Client: The target is a Burkholderia spike base protein of the RCAP_Rcc01079 family, possibly just one domain: MANHAQAVTPSNSTPLPATAYLSFTNSGTQVLVIDTVGGETNVSITLPSGMYPIRATKVYAASTVTNIVAYWD

The starting nanobody is: EVQLVESGGGLVRAGGSLRLSCAASLRTSDSGILYVGWFRQDPGKEREFVAAIFSSNGDTSYPDSVKGRFTISKDNARNAVYLQMNNLKPEDTAVYYCAVVELDRTRRVAEVYWGQGTQVTVSS

Predicted starting complex, target first:
């Protein structure tokens, strides 16, 4: 279990508080746009229905996934 | 292109153990794999995340439903990822899929590649 959790509003300007695991459940095909842990920016991930573990430092406003929670230590 | 083959499924009694294997066909070394993981799916339901191992630092992640019972591990020499499942319960019955999330650094797009799945059945 992570020590911290925070709901995420995707933002082009505000990064996540820390490198975080993202948890969300999407219905249908949705897009997540993030900065990766490895330093790549503005990476688009198309995700089919389901629950997916993603690590990120920022979630951009172009993301269509909803109910995102970030977890970190 | 990544190719994935799962094995190790079967029928087991509640409380028992199984070890699933996922063999990955290498296309290139260090191609941008974000993580390798295991998912499971009941008929008529969405796929549920079960375990992941992240390529950047080898960290693992599990949902609460399997923490303490399931362990993901990687064997780089065999290009294989394993899921050790202990203290199995009837609610763990599902088709288990190996998945790879791979980043195309040029296109700035990541994609999920899936194996064919292996059935795990846990009887009471």
């Amino acid at each position: 279990m992570a020590n911290h959790a925070q709901a995420v509003t995707p933002s082009n300007s505000t990064p996540l508080p820390a490198t975080a695991y993202l948890s969300f459940t999407n219905s249908g095909t949705q897009v997540l746009v993030i900065d990766t842990v490895g330093g790549e920016t503005n990476v688009s991930i198309t995700l089919p229905s389901g629950m997916y573990p993603i690590r990120a430092t920022k979630v951009y406003a172009a993301s269509t996934v909803t109910n995102i929670v970030a977890y970190w230590d | 292109e990544v190719q994935l083959v799962e094995s190790g499924g079967g029928l087991v009694r509640a409380g028992g153990s199984l070890r699933l294997s996922c063999a990955a066909s290498l296309r290139t070394s260090d191609s941008g794999i974000l993580y390798v993981g295991w998912f499971r799916q009941d008929p008529g339901k969405e796929r549920e995340f079960v375990a992941a191992i992240f390529s950047s630092n080898g960290d693992t992640s599990y949902p609460d439903s399997v923490k303490g019972r399931f362990t993901i591990s990687k064997d780089n020499a065999r290009n294989a990822v394993y899921l050790q499942m202990n203290n199995l319960k009837p609610e763990d019955t599902a088709v288990y899929y190996c998945a790879v999330v791979e980043l195309d650094r040029t296109r700035r797009v990541a994609e999920v590649y899936w194996g064919q799945g292996t059935q795990v059945t846990v009887s009471s």

Where does it sit?

Consultant: On target strands carrying Tyr21, Asn42 to Leu47, Ile54 and Arg55, and on loops including Glu40, Thr41 and Pro48 to Pro53. Numbering runs sequentially along each chain, without an antibody scheme. All structures and binding effects here are computed predictions, not measurements. Each step edits the template, meaning the best design so far.

Client: Step one is Ser56→Asp with Val112→Thr. In CDR2, Ser56 hydrogen-bonds to target Arg55; in CDR3, Val112 grazes target Leu47. What happens?

Consultant: Predicted binding is essentially unchanged, so neither edit stays. Asp56 forms a salt bridge with Arg55 and rests against target Val37, while Thr112 has no stable contact. Binder Ala52 gains target Pro53, but binder Trp114 loses target Tyr52, so gains and losses may cancel.

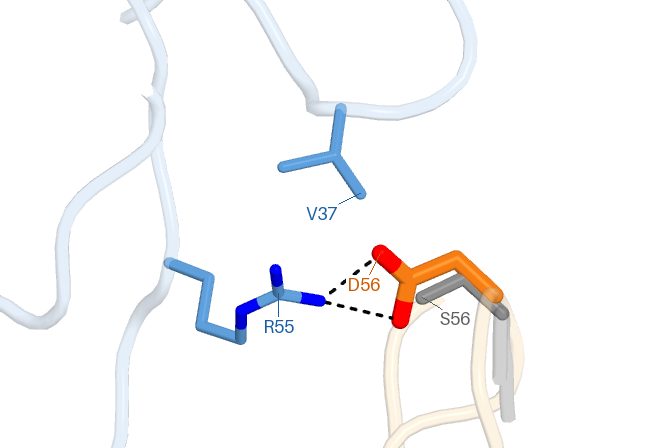
Ser56→Asp beside target Val37 and Arg55, with the old side chain gray, the new one orange and target residues blue. These views use one predicted model apiece and draw its polar contacts as dashes; some don't hold up in repeat predictions, and the text doesn't count them.

Client: What about Ser56→Gly, removing the side chain that bonds to Arg55?

Consultant: That leaves predicted binding about the same. Glycine makes no lasting contact, which suggests the serine's hydrogen bond contributes little.

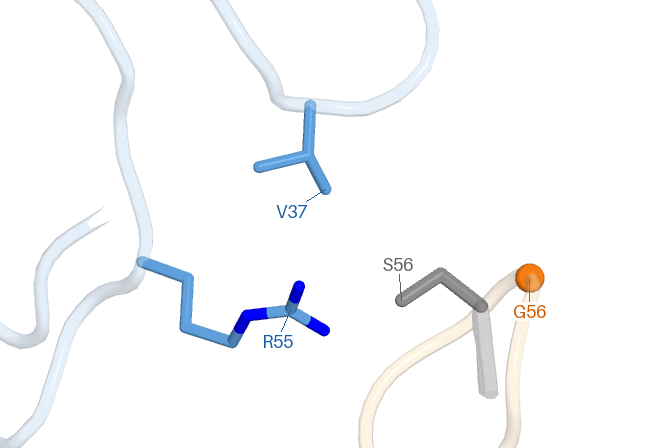
Ser56→Gly with target Val37 and Arg55.

Client: And Phe54→Tyr with Val109→Thr? Phe54, in CDR2, lies against target Tyr21 and Arg55; Val109, in CDR3, brushes target Val43 and Ser44.

Consultant: Again predicted binding is unchanged, and the template stands. Tyr54 keeps the ring contacts and adds a hydrogen bond to the backbone of target Pro53, without evident benefit. Thr109 remains peripheral.

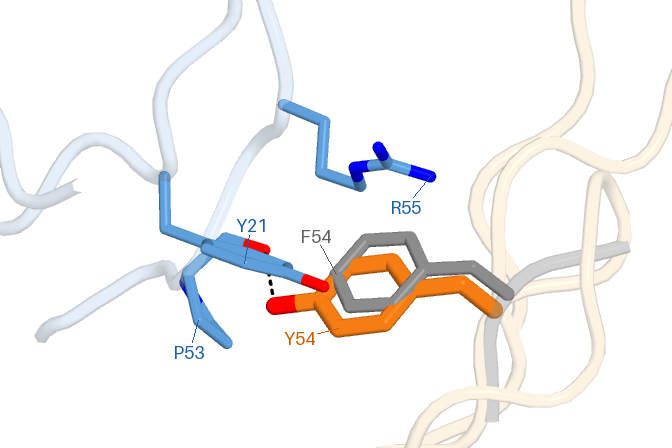
Phe54→Tyr among target Tyr21, Pro53 and Arg55.

Client: Next, Tyr35→Trp with Leu103→Phe. Tyr35, in CDR1, contacts target Pro53 and Ile54 and hydrogen-bonds to the Pro53 backbone. Leu103, in CDR3, nestles against target Glu40 and Val43.

Consultant: Predicted binding is reduced, so both are dropped. No reliable arrangement of the complex emerges. Either larger side chain might crowd the interface, but their effects cannot be separated.

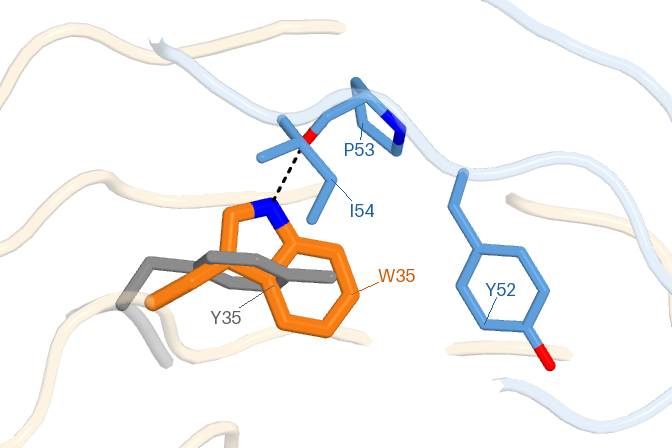
Tyr35→Trp near target Tyr52, Pro53 and Ile54.

Client: How about Tyr35→Phe with Asn57→Trp? That removes the hydroxyl bonding to Pro53, and a CDR2 amide bonding to target Arg55.

Consultant: The pair leaves predicted binding roughly unchanged. Phe35 still leans on Pro53, Trp57 finds no steady partner, and binder Ser56 also lets go of Arg55. These hydrogen bonds appear dispensable.

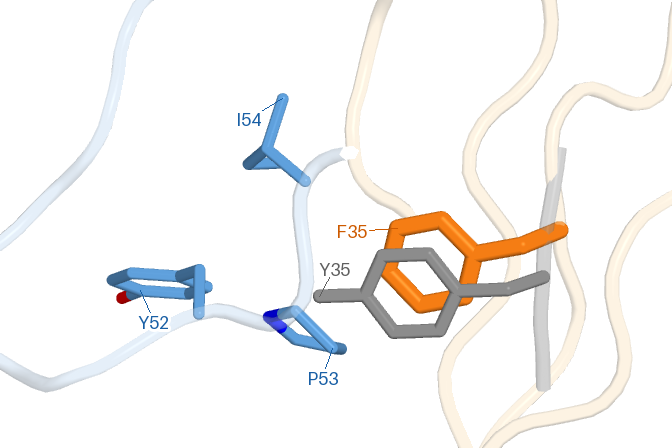
Tyr35→Phe near target Tyr52, Pro53 and Ile54.

Client: Then Tyr35→Ile with Phe54→Lys, replacing the rings against target Pro53 and Ile54, and against Tyr21 and Arg55?

Consultant: Here predicted binding is reduced, and the template stays. The nanobody's placement becomes uncertain. Lysine would put positive charge beside Arg55, a plausible penalty, though the isoleucine could also be responsible.

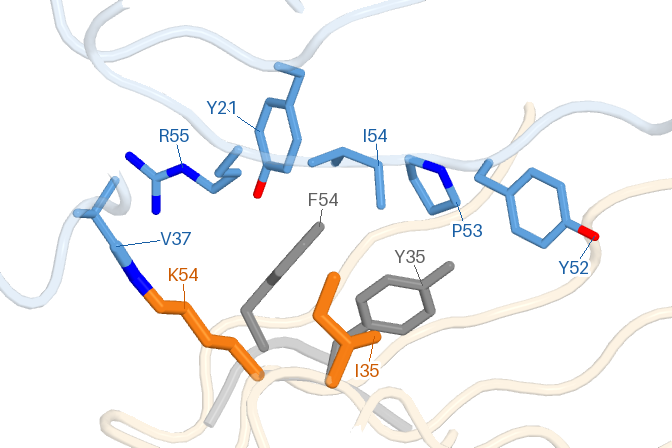
Phe54→Lys and Tyr35→Ile with target Tyr21, Val37, Tyr52, Pro53, Ile54 and Arg55.

Client: What of Ser61→Val with Leu103→Phe? Ser61, in CDR2, just reaches target Tyr21, while Leu103 sits on Glu40 and Val43.

Consultant: They reduce predicted binding and are set aside. There is no trustworthy model to read contacts from. Phe103 has now featured in two setbacks, suggesting a poor fit, though never alone.

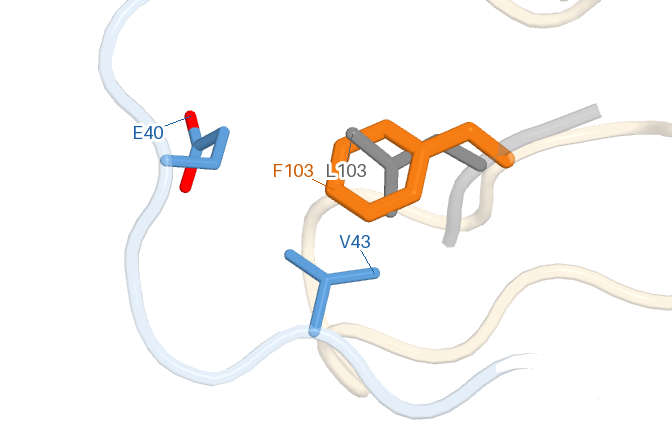
Leu103→Phe beside target Glu40 and Val43.

Client: Now Arg108→Asp, in CDR3. The arginine hydrogen-bonds to target Thr41, including its backbone, and pairs backbone to backbone with target Ser44.

Consultant: Predicted binding is reduced, so arginine stays. The complex no longer settles convincingly. Aspartate is short, cannot donate the same side-chain hydrogen bonds, and may be repelled by nearby target Glu40.

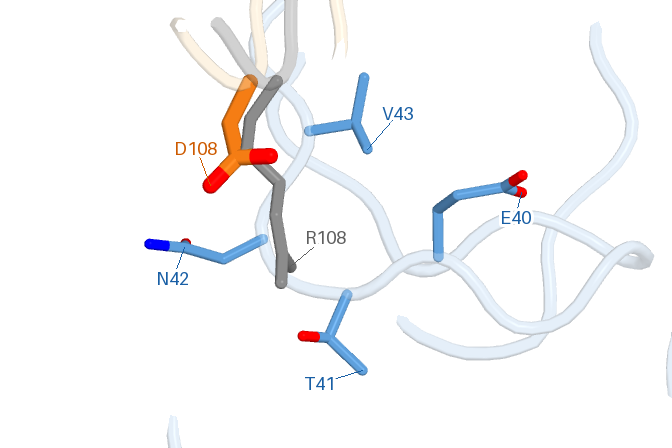
Arg108→Asp with target Glu40, Thr41, Asn42 and Val43.

Client: And Val112→Met, where valine only skims target Leu47?

Consultant: No real change in predicted binding. Methionine reaches target Pro48 and Tyr52, but binder Trp114 loses Tyr52, so one contact may simply replace another.

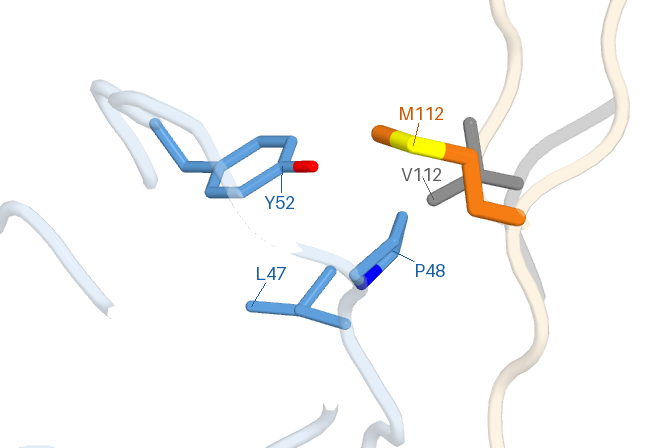
Val112→Met near target Leu47, Pro48 and Tyr52.

Client: What does Leu103→Gln do to the leucine's patch on Glu40 and Val43?

Consultant: This single edit reduces predicted binding and is discarded. No dependable binding geometry appears. Glutamine is similar in size but polar, so this spot probably needs a hydrophobic side chain.

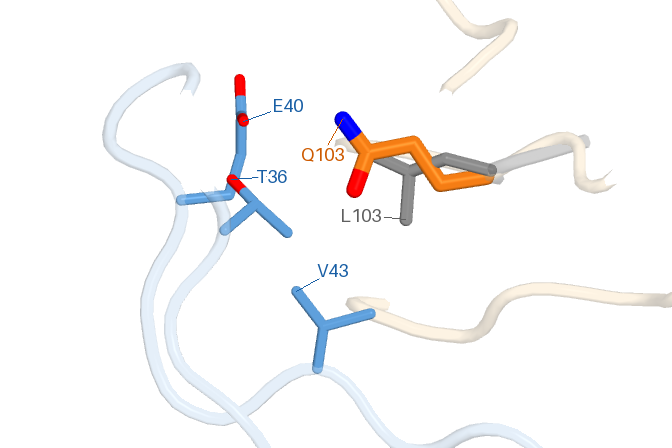
Leu103→Gln with target Thr36, Glu40 and Val43.

Client: Next is Thr60→Val, at a CDR2 position that hardly meets target Tyr21.

Consultant: Predicted binding stays about level. Valine is equally marginal, so the threonine hydroxyl seems to matter little.

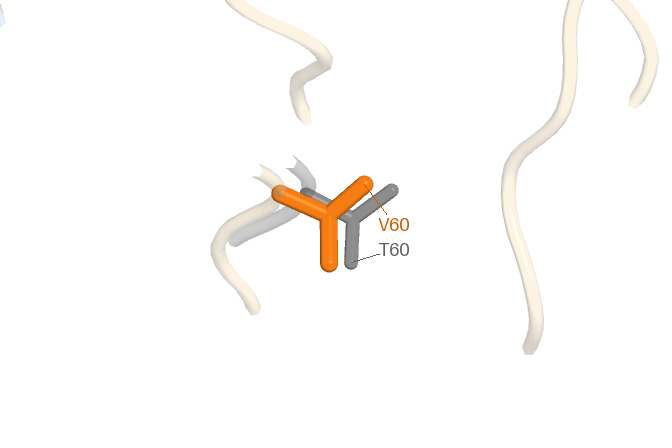
Thr60→Val, with no target residue close enough to draw.

Client: And Ser56→Thr with Leu103→Phe, changing the hydrogen bond partner of Arg55 and the cover over Glu40 and Val43?

Consultant: The result is reduced predicted binding, and neither is kept. Placement is again unresolved. Since position 56 tolerates glycine and every design with Phe103 suffers, the bulky ring is the likelier cause.

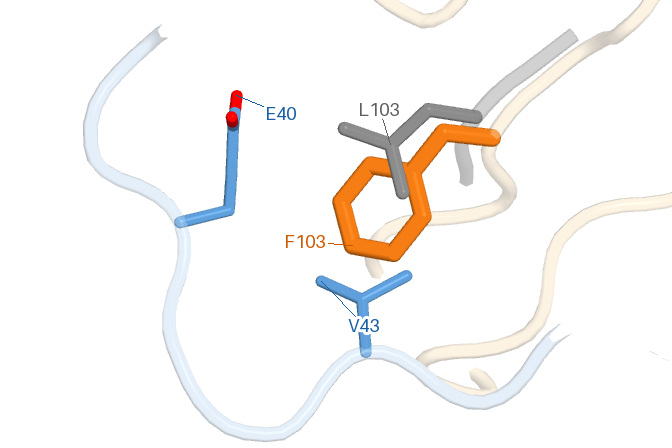
Leu103→Phe next to target Glu40 and Val43.

Client: What about Thr60→Met, a longer side chain at that faint Tyr21 contact?

Consultant: Predicted binding is unchanged, leaving the starting design as the template. Met60 holds no contact, apparently lying outside the interface. Elsewhere, binder Leu34 gains target Thr36, while binder Phe49 loses target Met51 and Ser56 loses Arg55.

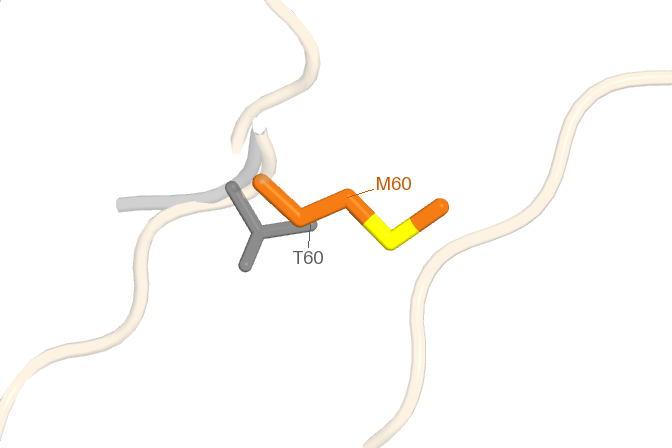
Thr60→Met, with no target residue in drawing range.

Client: Now Phe54→Tyr with Ser56→Asp. Phe54 lies on Tyr21 and Arg55, and Ser56 bonds to Arg55.

Consultant: Predicted binding is improved, and this becomes the template. Tyr54 keeps its contacts, adds Pro53 and hydrogen-bonds to that residue's backbone. Asp56 meets Val37 and forms the salt bridge with Arg55. Binder Leu34 and Ala52 gain target Thr36 and Pro53 respectively, while Phe49 loses Met51. Both edits appeared earlier in neutral pairs, so they may reinforce each other, or their earlier partners may have masked a benefit.

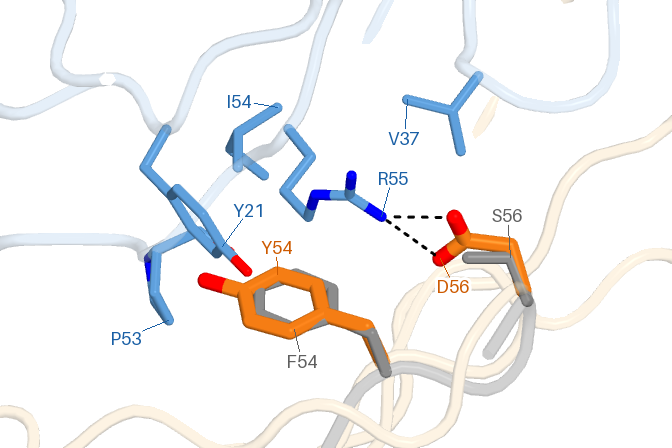
Phe54→Tyr and Ser56→Asp with target Tyr21, Val37, Pro53, Ile54 and Arg55.

Client: On that template, Ala52→Ile with Val101→Leu? Ala52, in CDR2, rests on target Pro53; Val101, in CDR3, scarcely reaches target Ile45.

Consultant: Predicted binding is greatly improved, and both carry forward. Leu101 packs against target Ile45 and Ile54, whereas Ile52 only grazes Pro53. Phe49 regains Met51, and Tyr35 eases off Pro53. Leucine's extra reach may fill a hydrophobic gap, but neither edit is seen alone, so the credit is uncertain.

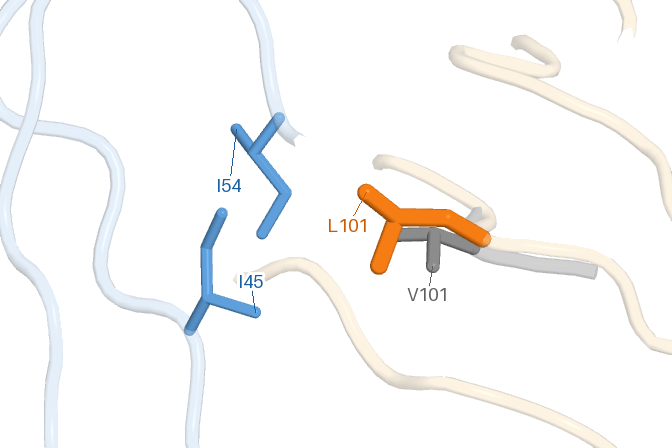
Val101→Leu with target Ile45 and Ile54.

Client: And Tyr35→Asn? In this template, Tyr35 only lightly touches target Tyr52, Pro53 and Ile54.

Consultant: It improves predicted binding and joins the template. Asn35 sits against Tyr52 and hydrogen-bonds to it and to the Pro53 backbone. Binder Ile52, Leu101 and Val112 also gain Tyr52, although Trp114 loses it and Tyr54 loses its Pro53 hydrogen bond. The small amide probably lets its neighbours close around the target's ring while supplying polar partners.

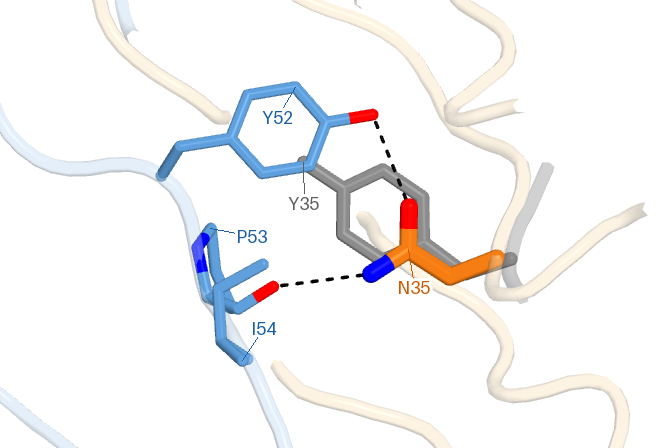
Tyr35→Asn with target Tyr52, Pro53 and Ile54.

Client: Which design comes out best overall?

Consultant: The one carrying Tyr35→Asn, Ala52→Ile, Phe54→Tyr, Ser56→Asp and Val101→Leu. Its predicted binding is greatly improved over the start, and its interface is confidently modelled. Its sequence is: EVQLVESGGGLVRAGGSLRLSCAASLRTSDSGILNVGWFRQDPGKEREFVAIIYSDNGDTSYPDSVKGRFTISKDNARNAVYLQMNNLKPEDTAVYYCAVLELDRTRRVAEVYWGQGTQVTVSS

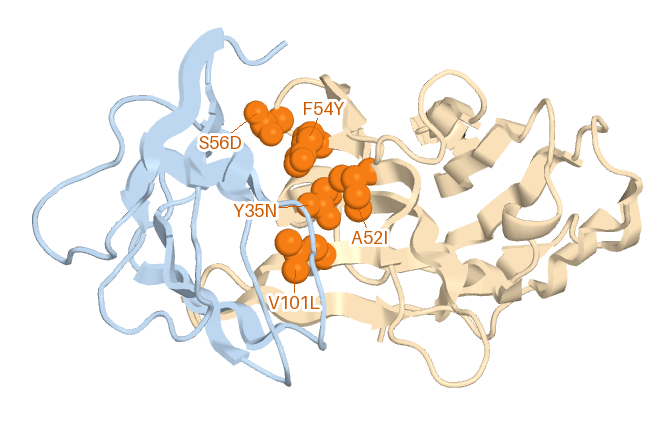
The whole final complex, with the target pale blue, the binder pale orange and side chains that differ from the start as orange spheres.

Client: So what does this target want from a binder?

Consultant: The predictions favor hydrophobic packing around target Ile45, Tyr52 and Pro53, supplied by binder Leu101, Ile52, Val112 and framework Phe39 and Phe49, with a small polar Asn35 among them. Near target Tyr21 and Arg55, they favor aromatic Tyr54 together with acidic Asp56.

Along target Glu40 to Ser44, they favor keeping CDR3 as it is: Leu103 for hydrophobic cover, Arg105 for a salt bridge with Glu40, Arg108 for hydrogen bonds to Thr41, and the backbones of Arg108 and Ala110 paired with Ser44.

They argue against glutamine at binder position 103 and aspartate at 108. Phenylalanine at 103 is probably best avoided too, and, less certainly, lysine at 54. The edits at 60, 109 and 112 bring no predicted gain.